Mutating a nanobody against a DUF370 domain-containing protein

Target, a DUF370 domain-containing protein from Bacillota: MYIHLGNEISVSDKCVTGIFDLENTTIGKATKEFLERAEREKRVVNVSYEMPKSFIVCNERGREVVYISQISVATLRKRANTLF

Starting nanobody, numbered sequentially along the chain: QVQLQESGGGVVGPGGSLRLACAFSGRISIISAMAWFRQTPGEERDFVAAITLLLGKTSYGDFVEGRFTITRDNAKNTVNLQMNFLKPEDTADYYCAAELVLRPGDRYDYWGQGTQVTVSS

Computed backbone of the complex, before any changes:
Amino acid sequence: MYIHLGNEISVSDKCVTGIFDLENTTIGKATKEFLERAEREKRVVNVSYEMPKSFIVCNERGREVVYISQISVATLRKRANTLF
Amino acid sequence: QVQLQESGGGVVGPGGSLRLACAFSGRISIISAMAWFRQTPGEERDFVAAITLLLGKTSYGDFVEGRFTITRDNAKNTVNLQMNFLKPEDTADYYCAAELVLRPGDRYDYWGQGTQVTVSS
């Protein structure tokens, strides 16, 4: 099953390892360092360049990919058809 | 497929300013960073500036010496290069380039057609 992340981009729910909030939480040091490392390593896919609401971590063929989405965490978790 | 289109080139006197723009379209989600390069006839392309598209981290070629600023405009899917205090040595074709996600190394796979900047007295 695929989870729609916006702008015709979808990911397999079997590849998702986490869905995280960017709009309603203070981003801590660990999360900031994680996103900085992911961007430096070219592992970030910007689904849209508008203000992000969530990021989705996937394991795609042994590589960690981080999707930045405009869709809320609540909506994405409902679409995932799985509990995290 | 990503398409890149530069604009804003022209002729200015020494000490003048120009603002270049690069519009990107197509499968833009595969872009991790945008960059500017320049080239004079008979030479290799020189790195001018780059900006990452999530965190907006910037880098510049040494010859820039604080005179140029790269910025991103999220609403327009563009990156801009503000060039101040232009010198005759800055005369070149300026190219926009896109770095793709999930590619090792500093490799740019998509290039624009270029825009000419001429600095003359």

All structures and binding outcomes here are computed predictions, not measurements.

1. Problem: The starting nanobody is the first template, meaning the best design so far. Would you expect L102T to loosen its hold on the target? Solution: Yes, the predicted hold loosens greatly. In CDR3, L102 packs against target R63 and V65 and forms a backbone-to-backbone hydrogen bond with K42. The variant has no reliable pose, perhaps because threonine is too short and polar to replace that packing.

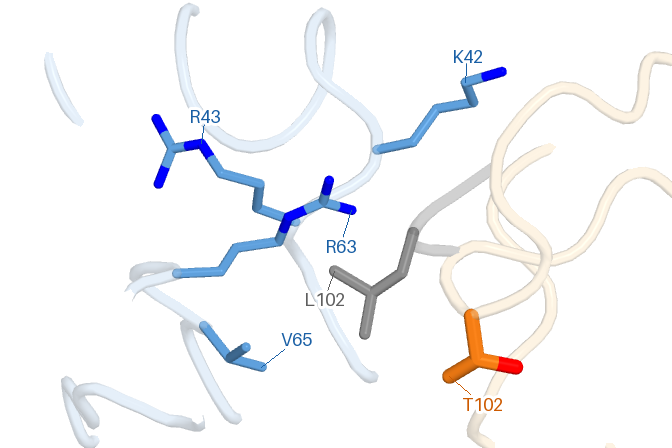
L102T overlaid on the template's pose near target K42, R63 and V65, with the old side chain gray, the new one orange and target residues blue. Each close-up shows one of several predicted models, with close polar atoms joined by dashes; the text counts only contacts that most of the models share.

2. Problem: What does E99W/P104Y do to affinity? Solution: It sharply lowers predicted affinity, and the placement becomes uncertain. In CDR3, E99 makes a salt bridge with target K42, which P104 only grazes. Tryptophan cannot supply that charge, but either bulky ring could be responsible.

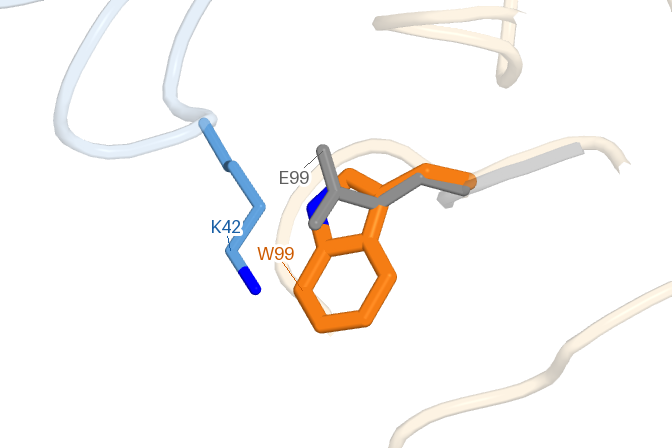
E99W overlaid on the template's pose beside target K42.

3. Problem: How does P104Q affect recognition of the target? Solution: Predicted recognition suffers, with no dependable pose. Proline's faint contact with target K42 hardly explains this; its rigid ring may help shape CDR3.

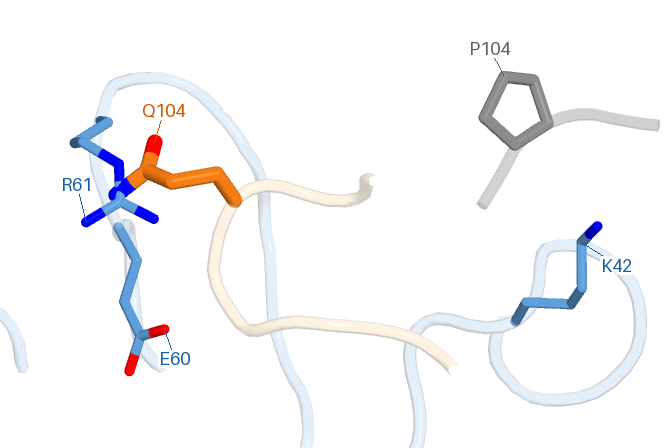
P104Q overlaid on the template's pose near target K42, E60 and R61.

4. Problem: Does L53G make the nanobody bind better? Solution: No, it is predicted to bind far worse, without settling into a clear pose. L53 in CDR2 rests against target Y49. Glycine has no side chain to cover that ring and may also make the loop too flexible.

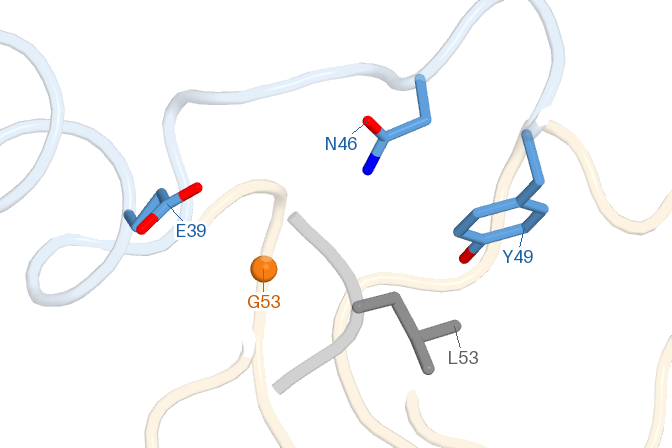
L53G with target E39, N46 and Y49.

5. Problem: Would you expect T52S/E99L to loosen the hold? Solution: Yes, the modelled hold is much looser and the pose uncertain. T52 in CDR2 hydrogen-bonds to and packs against target E39. Serine keeps the hydroxyl but lacks the methyl, while leucine at 99 cannot pair with target K42. Either loss could matter.

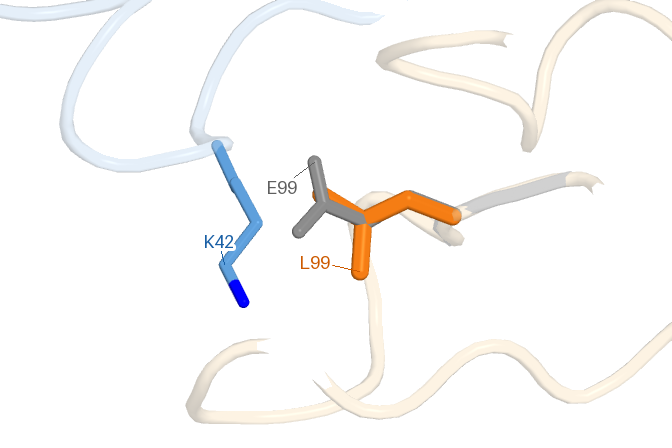
E99L overlaid on the template's pose beside target K42.

6. Problem: What does L53M do to affinity? Solution: It raises predicted affinity. Methionine keeps the packing on target Y49, and a backbone hydrogen bond to E39 appears. Its flexible, sulfur-containing chain may fit the aromatic ring better. This variant becomes the template.

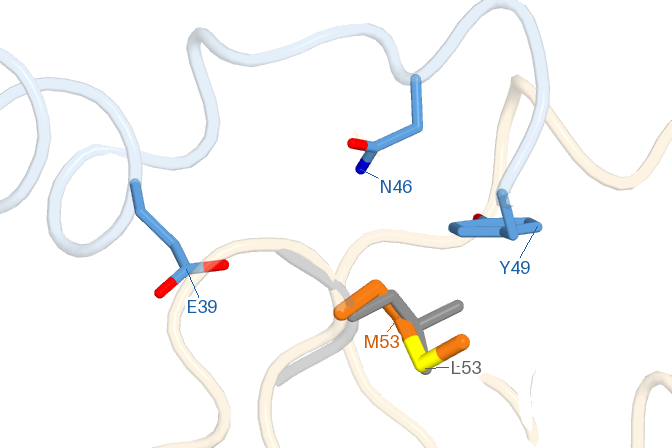
L53M with target E39, N46 and Y49.

7. Problem: How does S32E affect recognition? Solution: Predicted recognition suffers badly, leaving no trustworthy pose. S32 in CDR1 only brushes target E39 and K42. Glutamate could in principle pair with the lysine, but repulsion from E39 or crowding may outweigh that.

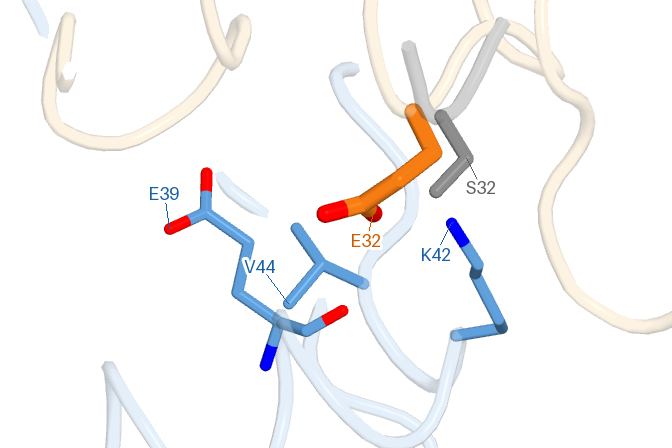
S32E with target E39, K42 and V44.

8. Problem: Does L54M improve binding? Solution: No, predicted binding weakens. L54 in CDR2 sits on a hydrophobic patch of target L35, V44 and I68, with a backbone hydrogen bond to E39. Methionine keeps all this and adds packing on E39, so the contacts do not explain the decline.

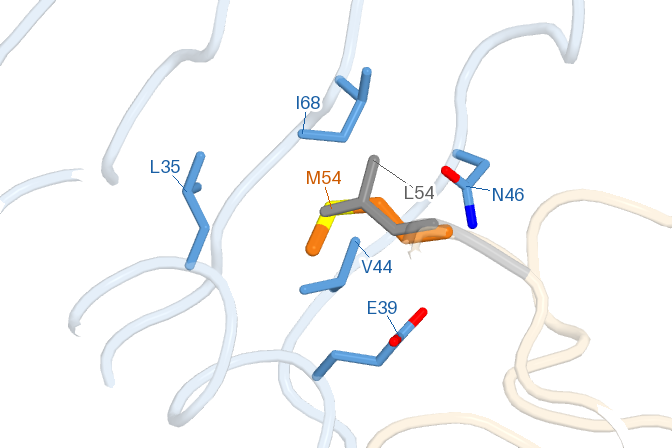
L54M with target L35, E39, V44 and I68.

9. Problem: Would you expect L54I/E99D to loosen the hold? Solution: Yes, the computed hold is far looser, with no reliable placement. Isoleucine branches nearer the backbone and may fit the target's hydrophobic patch poorly, while aspartate has less reach toward target K42. Their effects cannot be separated.

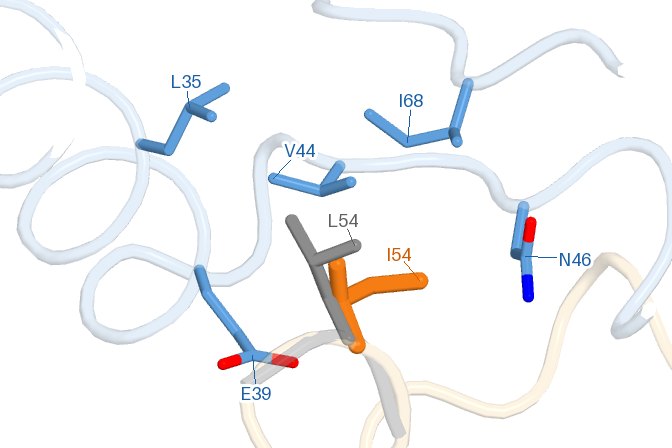
L54I with target L35, E39, V44 and I68.

10. Problem: What does M53S do to affinity? Solution: It lowers predicted affinity. Serine retains the backbone hydrogen bond to target E39 but loses the packing on Y49. Together with L53G, this suggests that position 53 needs a sizeable nonpolar side chain.

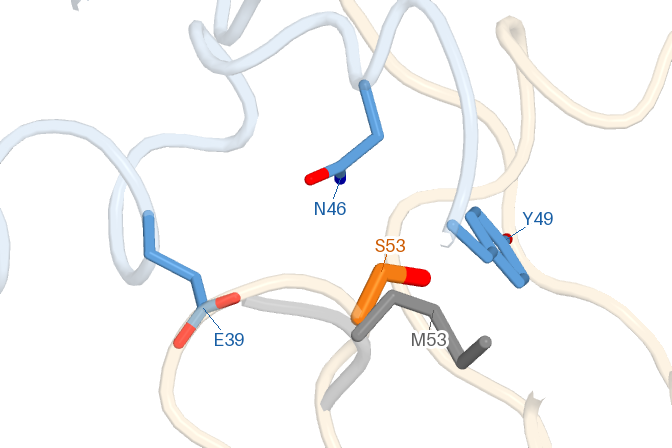
M53S with target E39, N46 and Y49.

11. Problem: How does T52N/L100D affect recognition? Solution: Modelled recognition deteriorates severely, and the pose is unresolved. Asparagine may not reproduce threonine's hydrogen bond and packing with target E39. L100 in CDR3 scarcely meets target K42, though a charge there could disturb the loop.

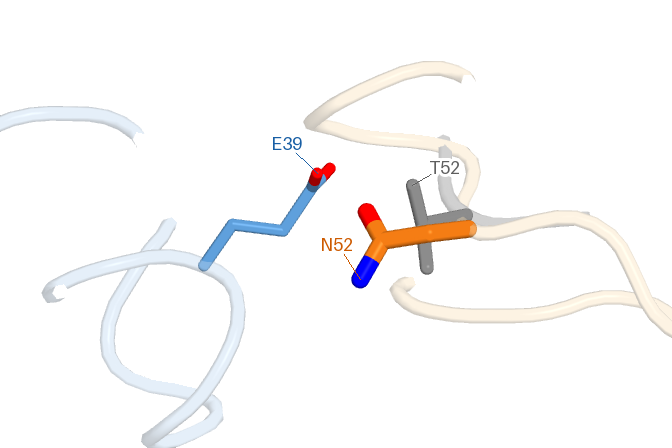
T52N overlaid on the template's pose beside target E39.

12. Problem: Does L55M/V101Y improve binding? Solution: No, predicted binding is much worse, with no clear pose. L55 in CDR2 lies against the target's helical E36 and E39, with a backbone hydrogen bond to E39. V101 in CDR3 skims target K42, V44 and V45, where tyrosine may lack room. Either mutation could be the cause.

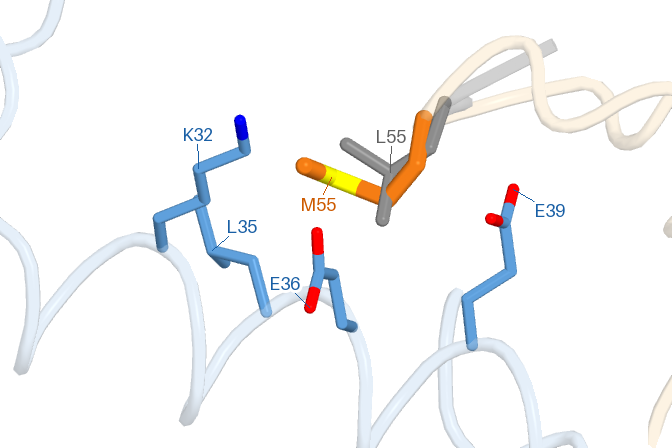
L55M with target L35, E36 and E39.

13. Problem: Would you expect L54F/L55I to loosen the hold? Solution: Yes, the predicted hold loosens. Both positions keep their target partners, but the nanobody's nearby K57 loses its packing and salt bridge with target E36. That loss may explain the result, although it cannot be assigned to one mutation.

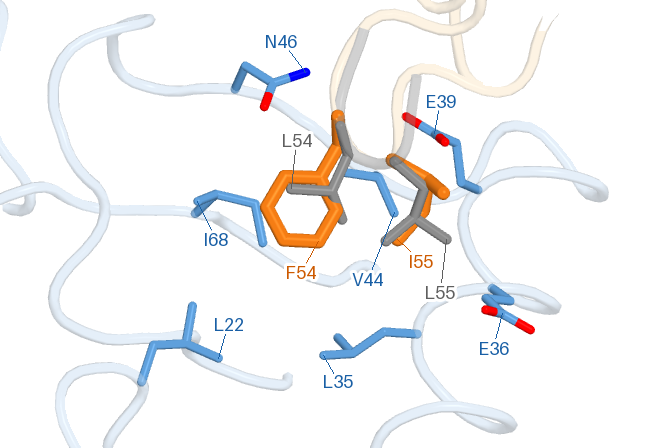
L54F/L55I with target L35, E36, E39, V44 and I68.

14. Problem: What does G56A/L102K do to affinity? Solution: It lowers predicted affinity. Position 56 in CDR2 still only grazes target E39. Lysine at 102 gains a backbone hydrogen bond to target R63 but loses the packing there and the backbone pairing with K42, packing instead against that lysine's like charge. The nanobody's G105 also loses its bond to K42. New contacts from its S29, S32 and V101 to target N46, K42 and V45, respectively, apparently do not compensate.

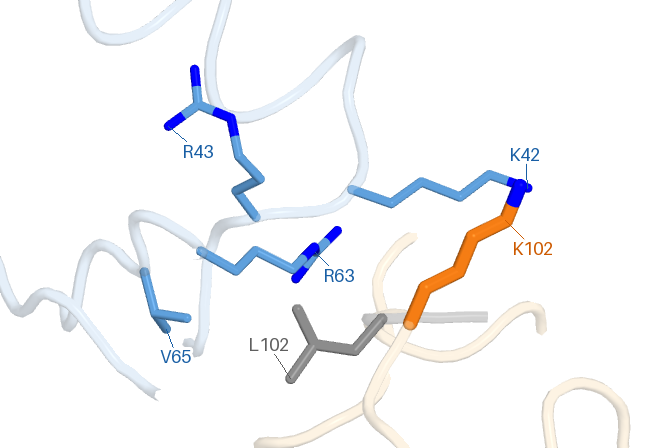
L102K with target K42, R43, R63 and V65.

15. Problem: How does L54F/R103K affect recognition? Solution: Predicted recognition improves. F54 covers target L35, V44 and I68, and K103 in CDR3 keeps the backbone hydrogen bond to target K42, although M53 loses its bond to E39. The ring may fill the patch better, but it also appears in the weaker L54F/L55I, so neither mutation earns sole credit. Both join the template.

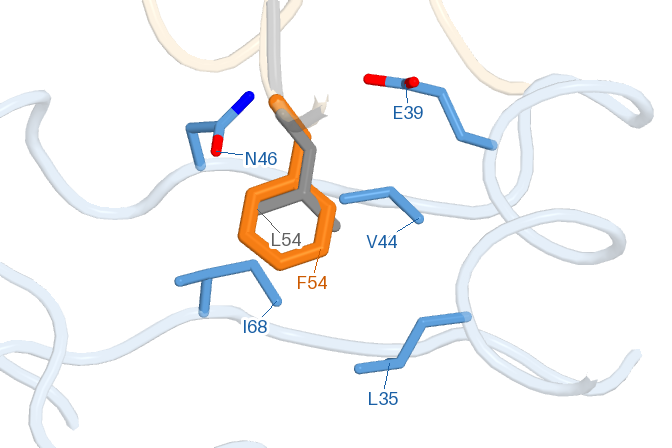
L54F with target L35, E39, V44 and I68.

16. Problem: Does L55F/G56P improve binding? Solution: No, computed binding drops steeply. F55 packs on target L35 and E36 rather than E36 and E39, though its backbone bond survives. P56 makes no lasting contact, and the nanobody's T52 loses its hydrogen bond to E39. The larger ring or the rigid proline may distort CDR2.

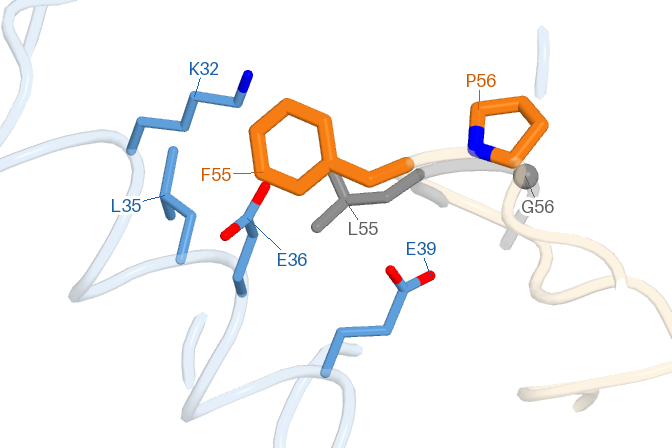
L55F/G56P with target L35, E36 and E39.

17. Problem: Would you expect L102R to loosen the hold? Solution: Yes, the modelled hold loosens. Arginine keeps the backbone pairing with target K42 and gains a salt bridge to E60. However, it loses the V65 packing and the backbone bond to R63, and lies against R63's positive charge. As with lysine, like-charge repulsion probably contributes.

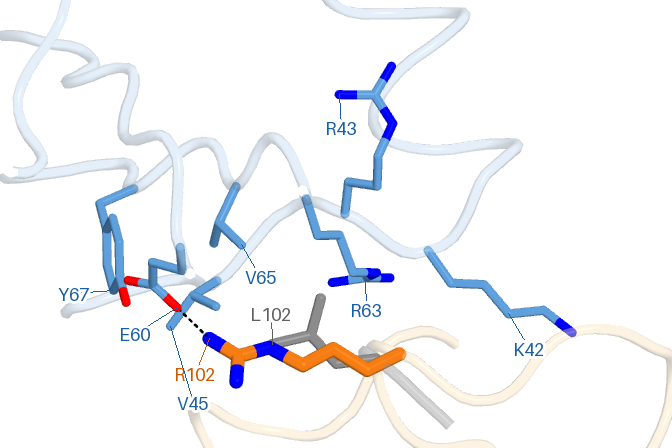
L102R with target K42, E60, R63 and V65.

18. Problem: What does F54A/L102V do to affinity? Solution: It greatly lowers predicted affinity, leaving no dependable pose. Both side chains shrink, probably exposing target L35, V44 and I68 at one site and R63 and V65 at the other. Their shares of the loss are unknown.

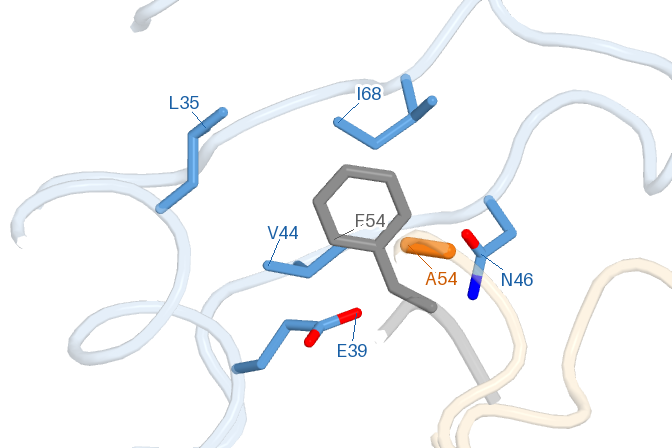
F54A with target L35, E39, V44 and I68.

19. Problem: How does S32N/K103Q affect recognition? Solution: Predicted recognition improves. Where serine only brushes target K42, N32 packs against it and hydrogen-bonds to the backbone of E39. Q103 keeps the backbone bond to K42 while removing a positive charge near it. Either change may help, and both are carried forward.

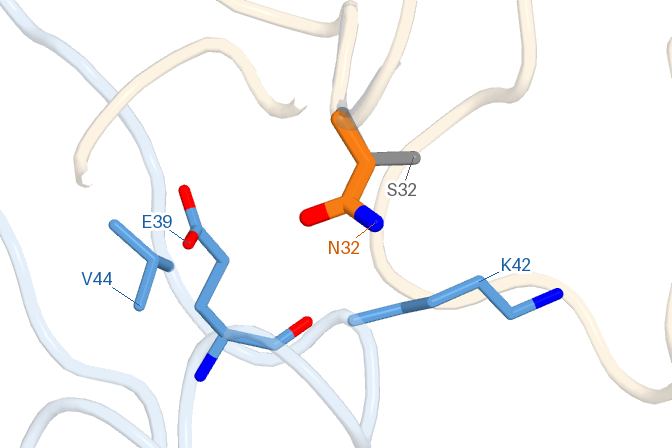
S32N with target E39, K42 and V44.

The best design carries S32N/L53M/L54F/R103Q and is predicted, with a confident interface, to bind far better than the starting nanobody: QVQLQESGGGVVGPGGSLRLACAFSGRISIINAMAWFRQTPGEERDFVAAITMFLGKTSYGDFVEGRFTITRDNAKNTVNLQMNFLKPEDTADYYCAAELVLQPGDRYDYWGQGTQVTVSS

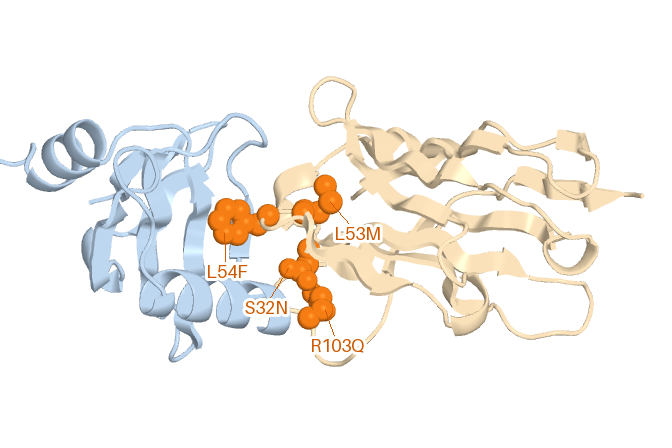
The final complex, with the target pale blue, the nanobody pale orange and side chains that differ from the start as orange spheres.

The predictions favor a binder that covers the target's nonpolar surfaces while hydrogen-bonding around E39 and K42. In CDR2, that means methionine at 53 against target Y49, which the nanobody's I28 and N74 also touch, and leucine or, in the best combination, phenylalanine at 54 over target L35, V44 and I68. T52, L55 and K57 engage the helical glutamates: T52 hydrogen-bonds to E39, L55 packs on both, and K57 forms a salt bridge with E36.

Target K42 takes backbone hydrogen bonds from the nanobody's L102, Q103 and G105, and packing from N32 and E99. The best design has neutral amides at 32 and 103, keeps P104, and retains leucine at 102 against target R63 and V65.

The predictions disfavor small residues at 53, methionine at 54, glutamate at 32, glutamine at 104, and short or positively charged residues at 102. Every variant altering 52, 55, 56 or 99 also fares worse, though each carries a second mutation, so the case for preserving those positions is less certain.